A phenylalanine on a β-strand marked the binding site on the target, a DUF6916 domain-containing protein from Hoeflea. Together with nearby valine and isoleucine side chains, its ring formed a nonpolar patch bordered by polar and charged residues. An 82-residue helical minibinder was varied against this site, with each round compared with the best design so far, termed the parent sequence. All structures and changes in binding came from a computational assessment of predicted interfaces, and none was measured.

Target sequence: MSADLTVEHFEPLQDRGFTVISADPAQELRLVEVERKGHGERPGGAFSLLWQSSSGAVLPQGIYTMRNEALGEFGVFIVPVGASEAGVRYEAIFA

Starting binder sequence: MTMVEILIQQADELLNRFLAPDDRDEIFRELYEVARIYKEEVKKGGLPEDEVEYFKNVVIYLVILGEDYGQPGLDEIRAFLN

Predicted complex (target, then binder):
Amino acid sequence: MSADLTVEHFEPLQDRGFTVISADPAQELRLVEVERKGHGERPGGAFSLLWQSSSGAVLPQGIYTMRNEALGEFGVFIVPVGASEAGVRYEAIFA
Amino acid sequence: MTMVEILIQQADELLNRFLAPDDRDEIFRELYEVARIYKEEVKKGGLPEDEVEYFKNVVIYLVILGEDYGQPGLDEIRAFLN
């Protein structure tokens, strides 16, 4: 349940890998930014995450299951917010 | 097409339009109506859980973006989701 996740769960995971396991093929993302938003109703405050993929394939915005060794599996809504030769960037907001 | 599917399409379109900053007041006026209609549909019951989850995520994403730009009226939009 993503309702249990806080910004403090993600801050130590910057530069770590996350797998979008509900995509076919699975996508490997690297967490590049964790930003507190300060608003919202989530305990501990809202925050945003930015991931970088090295794949040129673009996942449409949607709810996906991600997996990370520290957090296990969780659902997250991501939006593709940039694409370049380096890959695609995705943003999630936990609010 | 169901009403919730229409609301999803409208919310998706508003998110796509956000890249045009000179339209932000209009985007959030339209989002208010989309969220208000959603509240009316919830009263009827029977909405598919997965579509409700997706819709709420899109609207909340826009609300948080609006807070970054100081848009008024966001508390009312958020309240419609409950």

In the starting model, binder helix 3 supplied most of the interface. Its Y54, N57, V58 and Y61 gathered around the target's F77, while I64, E67 and D68 lay toward the target loop bearing K37 and H39. Binder D12 in helix 1 reached target Q61, and binder R78 in helix 4 met target E41.

## Round 1: N57→S

N57→S appeared to have no appreciable effect on predicted binding. Both asparagine and the smaller serine rested against target F77, suggesting that this contact did not need the amide. The parent sequence was retained.

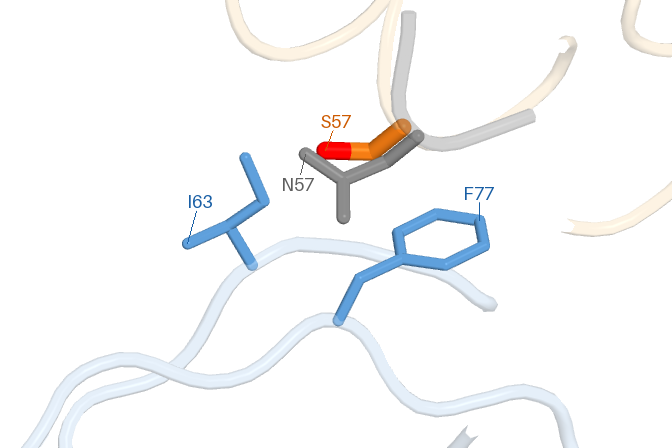
Binder N57→S beside target I63 and F77, with the old side chain in gray, the new one in orange and target residues in blue. Dashes in these pictures mark polar contacts in a single prediction; only those that persist from model to model count as bonds in the text.

## Round 2: E67→R

After E67→R, modelled binding moved upward. Glutamate had lain against target H39, whereas arginine formed a hydrogen bond to that residue's backbone, a plausible benefit of a long side chain ending in donor groups. Binder L15 also gained contact with target V79, and binder Y54 with target I63. The variant became the parent sequence.

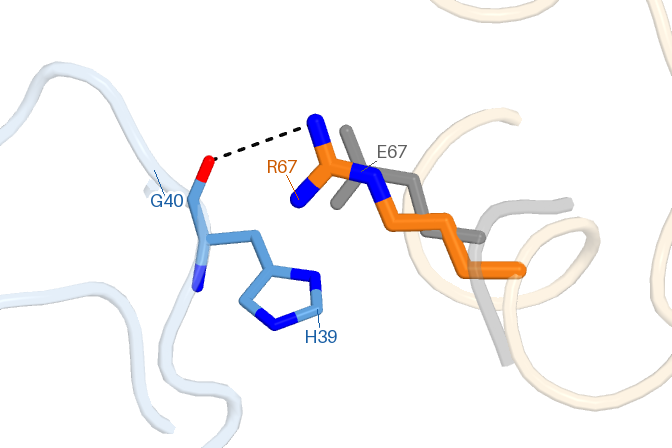
Binder E67→R beside target H39 and G40.

## Round 3: Y54→Q + N82→F

With Y54→Q + N82→F, predicted affinity worsened greatly. The variant could not be placed reliably on the target, so its contacts were unknown. Y54 had covered target G62, I63 and F77 and hydrogen-bonded to Q61, while the binder's terminal N82 had only grazed target E41. Loss of nonpolar packing at position 54 seemed the likelier cause, although the replacements were not separated. Neither was kept.

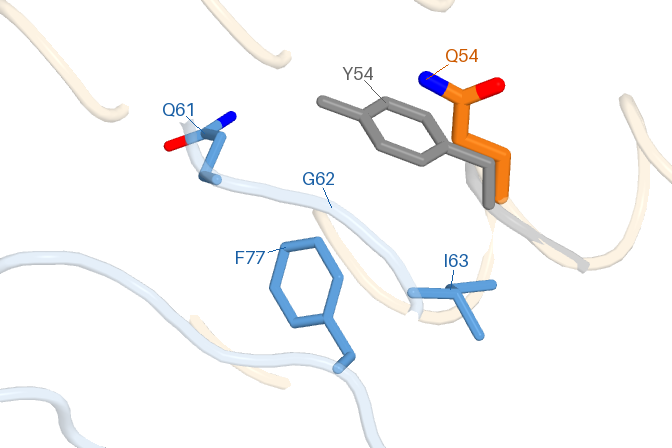
Binder Y54→Q, superposed on the parent's pose, with target Q61, G62, I63 and F77.

## Round 4: V4→L + I64→A

The computed effect of V4→L + I64→A on binding was positive. Position 4 in helix 1 made no lasting target contact with either side chain. I64 had touched target K37, I93 and A95, while alanine reached only I93. Binder I60 now met target A95, and D68 gained a hydrogen bond to target H39 as R67 lost its bond to the H39 backbone. A smaller residue may have let helix 3 settle differently, but a contribution from L4 could not be excluded. Both replacements were carried forward.

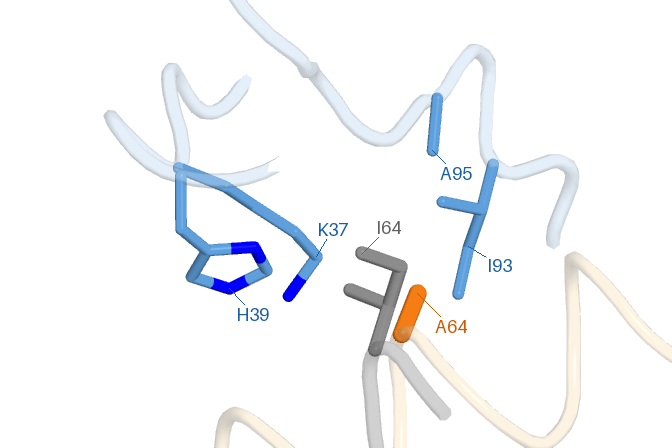
Binder I64→A among target K37, H39, I93 and A95.

## Round 5: N16→T + I60→V

The predicted outlook for N16→T + I60→V was neutral. Valine preserved the contact with target A95 despite being one carbon smaller, and threonine gave up only a marginal approach to target Q61. The parent sequence stood.

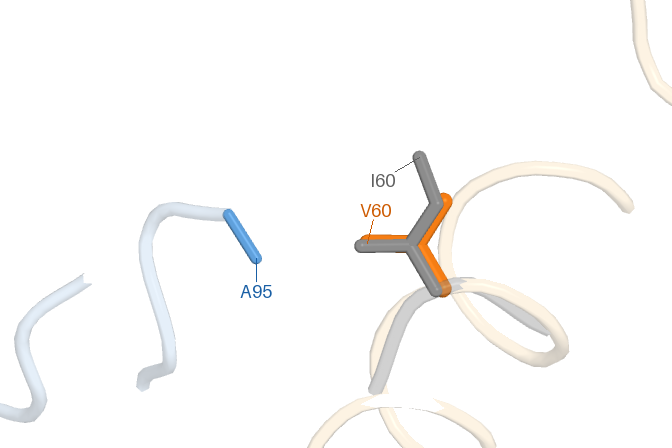
Binder I60→V beside target A95.

## Round 6: R67→N + D68→N

Judged against the parent sequence, R67→N + D68→N reduced predicted binding. R67 had rested on target H39, and D68 had formed a salt bridge with target K37 and a hydrogen bond to H39. The asparagines scarcely reached these residues, suggesting that short neutral amides served this loop poorly. Binder L65 also lost contact with target I93, and a new hydrogen bond from R78 to the target's A95 backbone did not compensate. The pair was discarded.

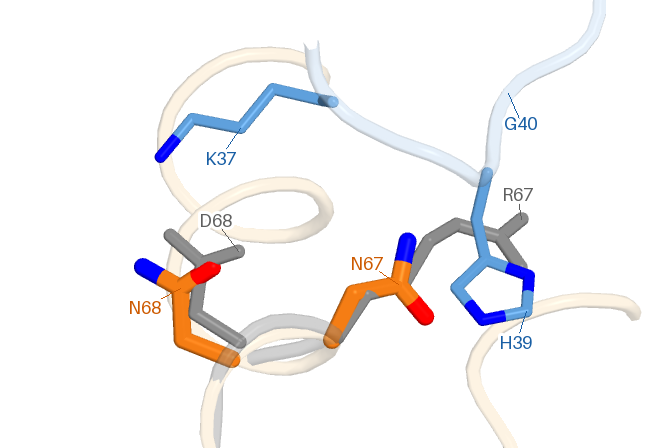
Binder R67→N + D68→N beside target K37, H39 and G40.

## Round 7: Y61→R

Y61→R appeared to impair predicted binding severely, and no dependable binding arrangement emerged. The tyrosine had spanned target F77, V79, E91 and I93 while hydrogen-bonding to E91. Arginine could in principle pair with that glutamate, but a flexible, charged side chain was probably a poor substitute for a ring over the nonpolar patch. Y61 was retained.

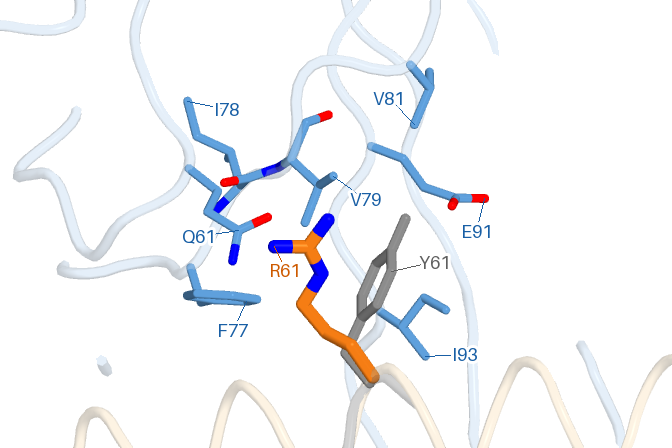
Binder Y61→R, superposed on the parent's pose, with target residues including F77, V79, E91 and I93.

## Round 8: N57→S + L65→K

After N57→S + L65→K, modelled binding moved sharply upward. Like leucine, K65 lay against target I93, but it added a salt bridge to target E91. Lysine suited these neighbours chemically, offering a hydrocarbon stem to one and a positive tip to the other. Binder L19 also gained contact with target V79, and R67 paired with target E41. S57 stayed on target F77 and had been neutral alone, making K65 the likelier source of the gain. Both replacements entered the parent sequence.

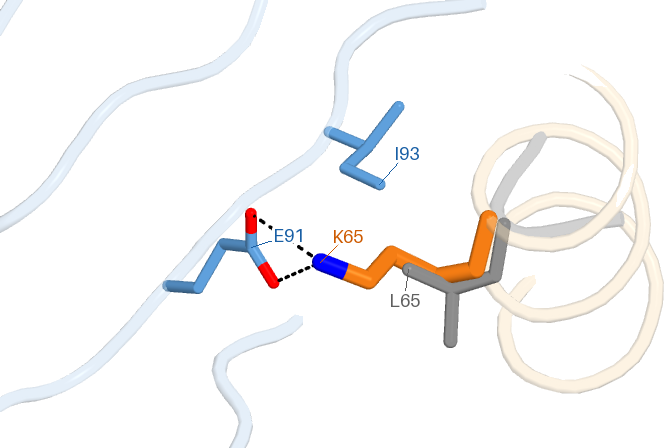
Binder L65→K beside target E91 and I93.

## Round 9: L15→A

With L15→A, predicted affinity worsened. From helix 1, leucine had reached target Q61, F77 and V79, whereas alanine only brushed Q61. Binder L19 also lost its contact with V79. Position 15 seemed to need enough nonpolar bulk to reach the patch, and leucine was kept.

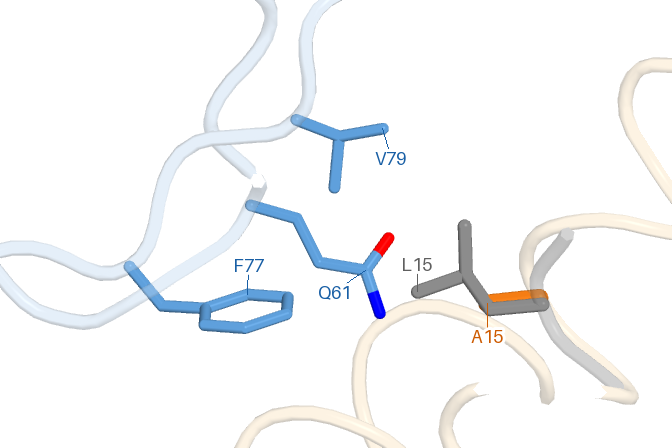
Binder L15→A beside target Q61, F77 and V79.

## Round 10: L19→Y + K65→Y

The computed effect of L19→Y + K65→Y on binding was strongly negative. Y19 kept contact with target V79 and extended to V81. Y65 lay against target E91 and I93, but offered E91 a hydrogen bond in place of the salt bridge. Binder L15 lost its contacts with target Q61 and F77, although Y54 hydrogen-bonded to Q61. The missing charge, crowding by the rings, or both could have been responsible. The variant was set aside.

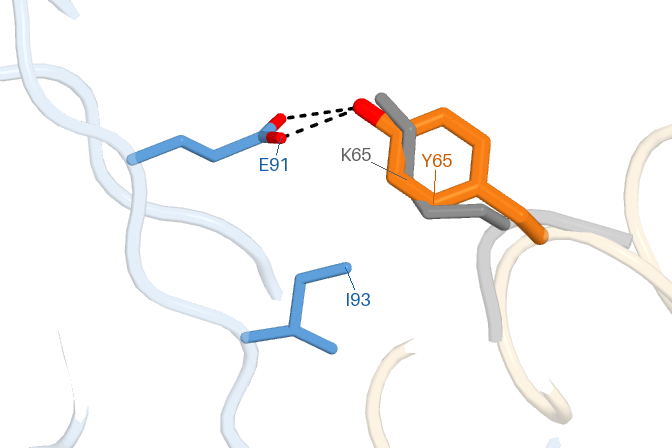
Binder K65→Y beside target E91 and I93.

## Round 11: M1→P

For M1→P, the predicted outlook was neutral. Neither residue at the binder's N-terminus engaged the target consistently. A hydrogen bond appeared between binder E53 and the backbone of the target's own M1, without evident benefit. The parent sequence was unchanged.

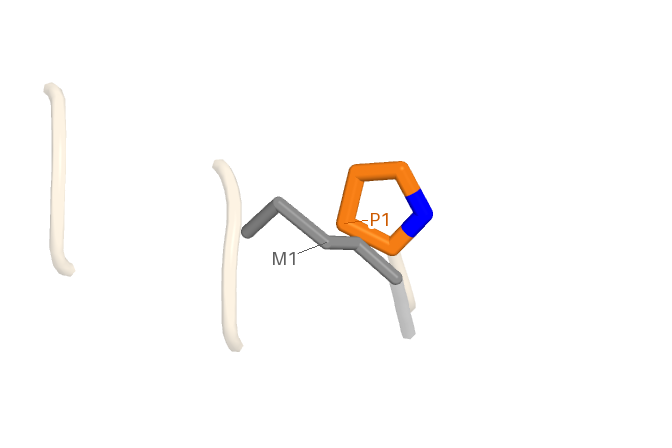
Binder M1→P, with no target residue near enough to be drawn.

## Round 12: D12→K + L15→T

Relative to the parent sequence, D12→K + L15→T brought a reduction in predicted binding. Lysine touched target Q61 without aspartate's hydrogen bond, and threonine retained target Q61 and V79 but no longer reached F77. Binder L19 again left V79, while Y54 gained a bond to the Q61 backbone. The resemblance to L15→A suggested weakened helix 1 packing, though the change at position 12 may also have mattered. Neither replacement was adopted.

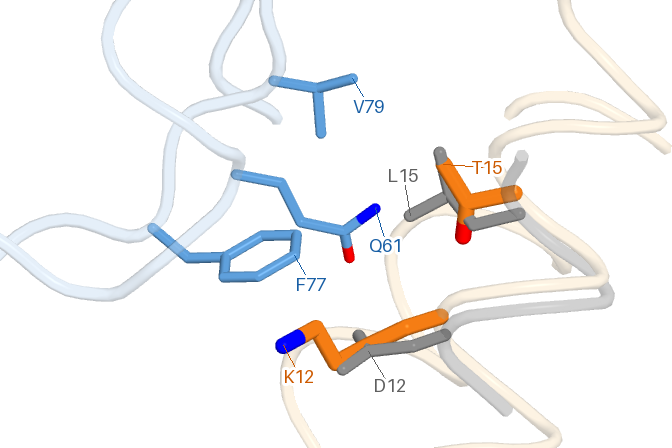
Binder D12→K + L15→T beside target Q61, F77 and V79.

## Round 13: Y54→L

Y54→L appeared to leave predicted binding about the same. Leucine lost contact with target G62 but still covered I63 and F77. Read alongside round 3, this suggested that nonpolar character mattered more here than the ring or its hydroxyl. The parent sequence kept tyrosine.

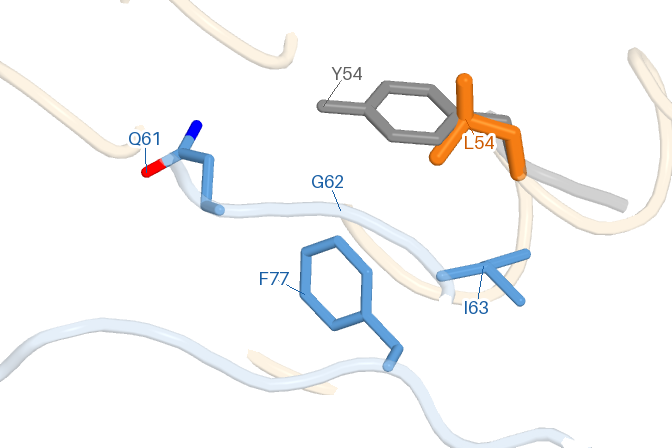
Binder Y54→L beside target Q61, G62, I63 and F77.

## Round 14: S57→N + K65→R

After S57→N + K65→R, modelled binding moved neither up nor down. Asparagine maintained the contact with target F77, and arginine reproduced lysine's salt bridge to target E91 and its packing against I93. The pair was not carried forward.

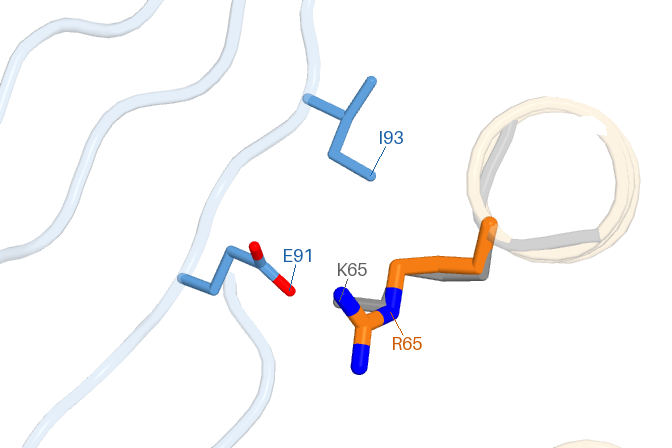
Binder K65→R beside target E91 and I93.

## Round 15: S57→N

With S57→N alone, predicted affinity was maintained, as was the contact with target F77. Because this reversal left K65 as the only replacement from round 8, it assigned that round's gain to the lysine. Serine remained in the parent sequence.

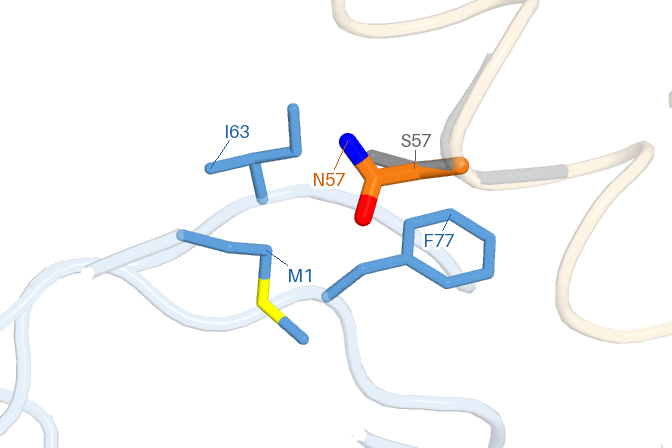
Binder S57→N beside target M1, I63 and F77.

## Round 16: K65→R

The computed effect of K65→R alone was neutral. Arginine again paired with target E91 and lay against I93. It also approached the positively charged target K37, with no apparent net penalty. Either basic residue seemed to serve, and lysine stayed.

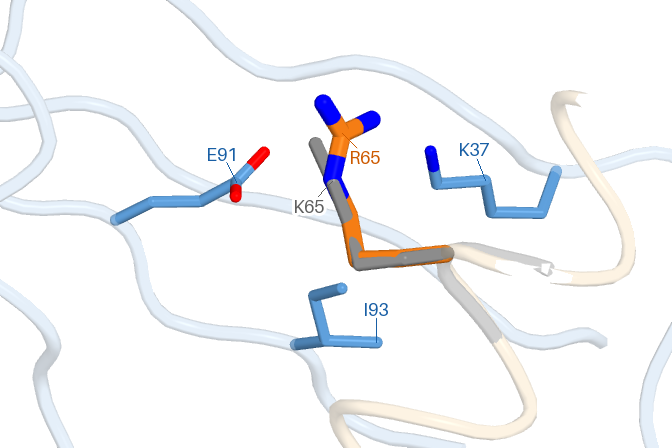
Binder K65→R beside target K37, E91 and I93.

## Round 17: D12→Q + R67→T

The predicted outlook for D12→Q + R67→T was strongly negative. Glutamine lost the hydrogen bond to target Q61 and made only a glancing contact. Threonine preserved neither arginine's packing on target H39 nor its salt bridge to E41. Binder R78 also lost its salt bridge to E41, although an unfavorable approach of binder D75 to that glutamate disappeared. Polar contacts thus weakened on both flanks of the patch, and the cost could not be assigned to either replacement. Both were rejected.

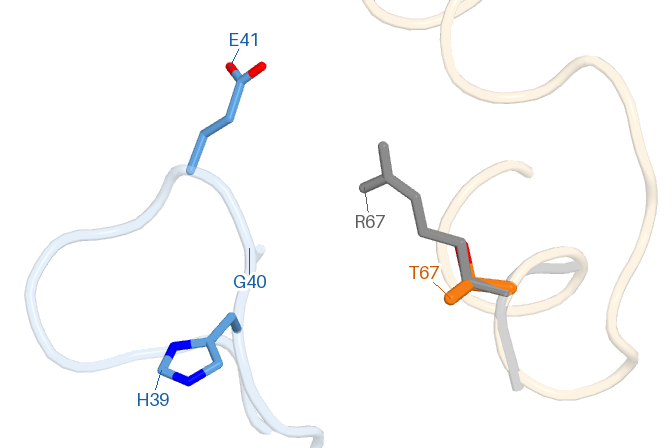
Binder R67→T beside target H39, G40 and E41.

## Round 18: E5→Q + K65→R

Judged against the parent sequence, E5→Q + K65→R was neutral for predicted binding. Position 5 had no persistent target contact before or after. R65 lay against target E91 and I93 and kept the salt bridge, again near the like charge of target K37. The parent sequence was retained.

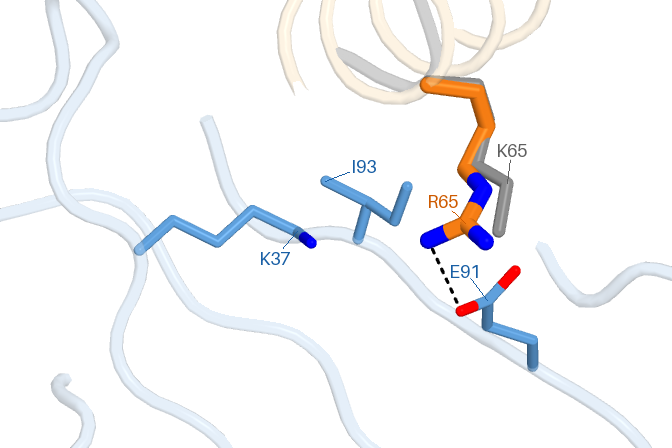
Binder K65→R with target K37, E91 and I93.

## Round 19: Y61→H

Y61→H appeared to impair predicted binding. Histidine kept the contacts with target F77, V79, E91 and I93, including the hydrogen bond to E91, and also touched A92, so the contacts alone did not explain the decline. Its smaller, more polar ring may have covered the patch less effectively, though it was tolerated better than arginine had been. Tyrosine was kept.

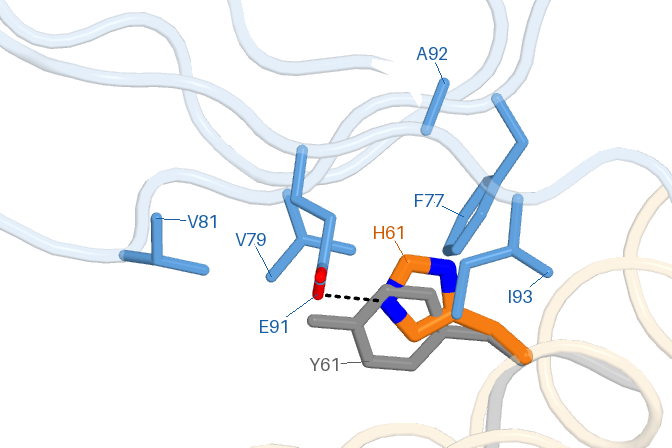
Binder Y61→H among target F77, V79, V81, E91, A92 and I93.

## The resulting design

The best design overall was that of round 8, which carried V4→L + N57→S + I64→A + L65→K + E67→R. It was predicted to bind far better than the starting sequence, and its interface was modelled with confidence.

Final binder sequence: MTMLEILIQQADELLNRFLAPDDRDEIFRELYEVARIYKEEVKKGGLPEDEVEYFKSVVIYLVAKGRDYGQPGLDEIRAFLN

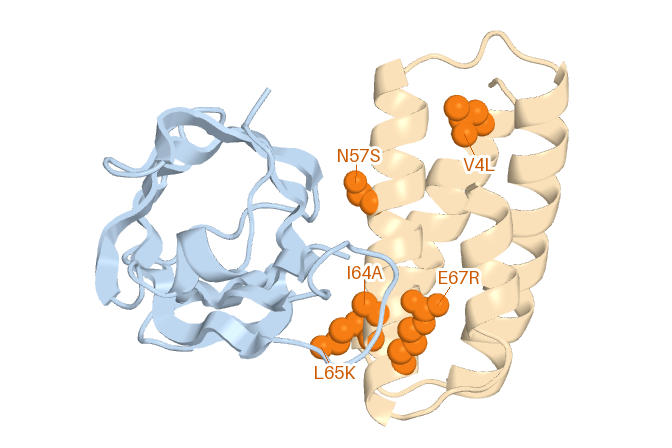
The whole final complex, with the target in pale blue, the binder in pale orange and side chains that differ from the start as orange spheres.

## What the predictions favored

The predictions favored nonpolar coverage of the target's I63, F77, V79 and I93. On the binder, this meant tyrosine at position 61, leucine at 15, and a sizeable hydrophobic residue at 54, either tyrosine or leucine. Alanine appeared to suit position 64, although it was tested only together with V4→L. Position 57 accepted serine or asparagine, and the replacements tried at 1, 5, 16 and 60 made little difference.

Around that core, the predictions favored complementary polar groups. The clearest cases were lysine or arginine at binder position 65, facing target E91, and arginine at 67, facing target H39 and E41. Aspartate at 68, facing target K37 and H39, and at 12, facing target Q61, had support only from paired replacements. The changes to avoid were arginine or histidine at 61 and a small residue at 15. On the less certain evidence of pairs, the predictions also disfavored glutamine at 54, tyrosines at 19 and 65 together, and short neutral side chains at 67 and 68.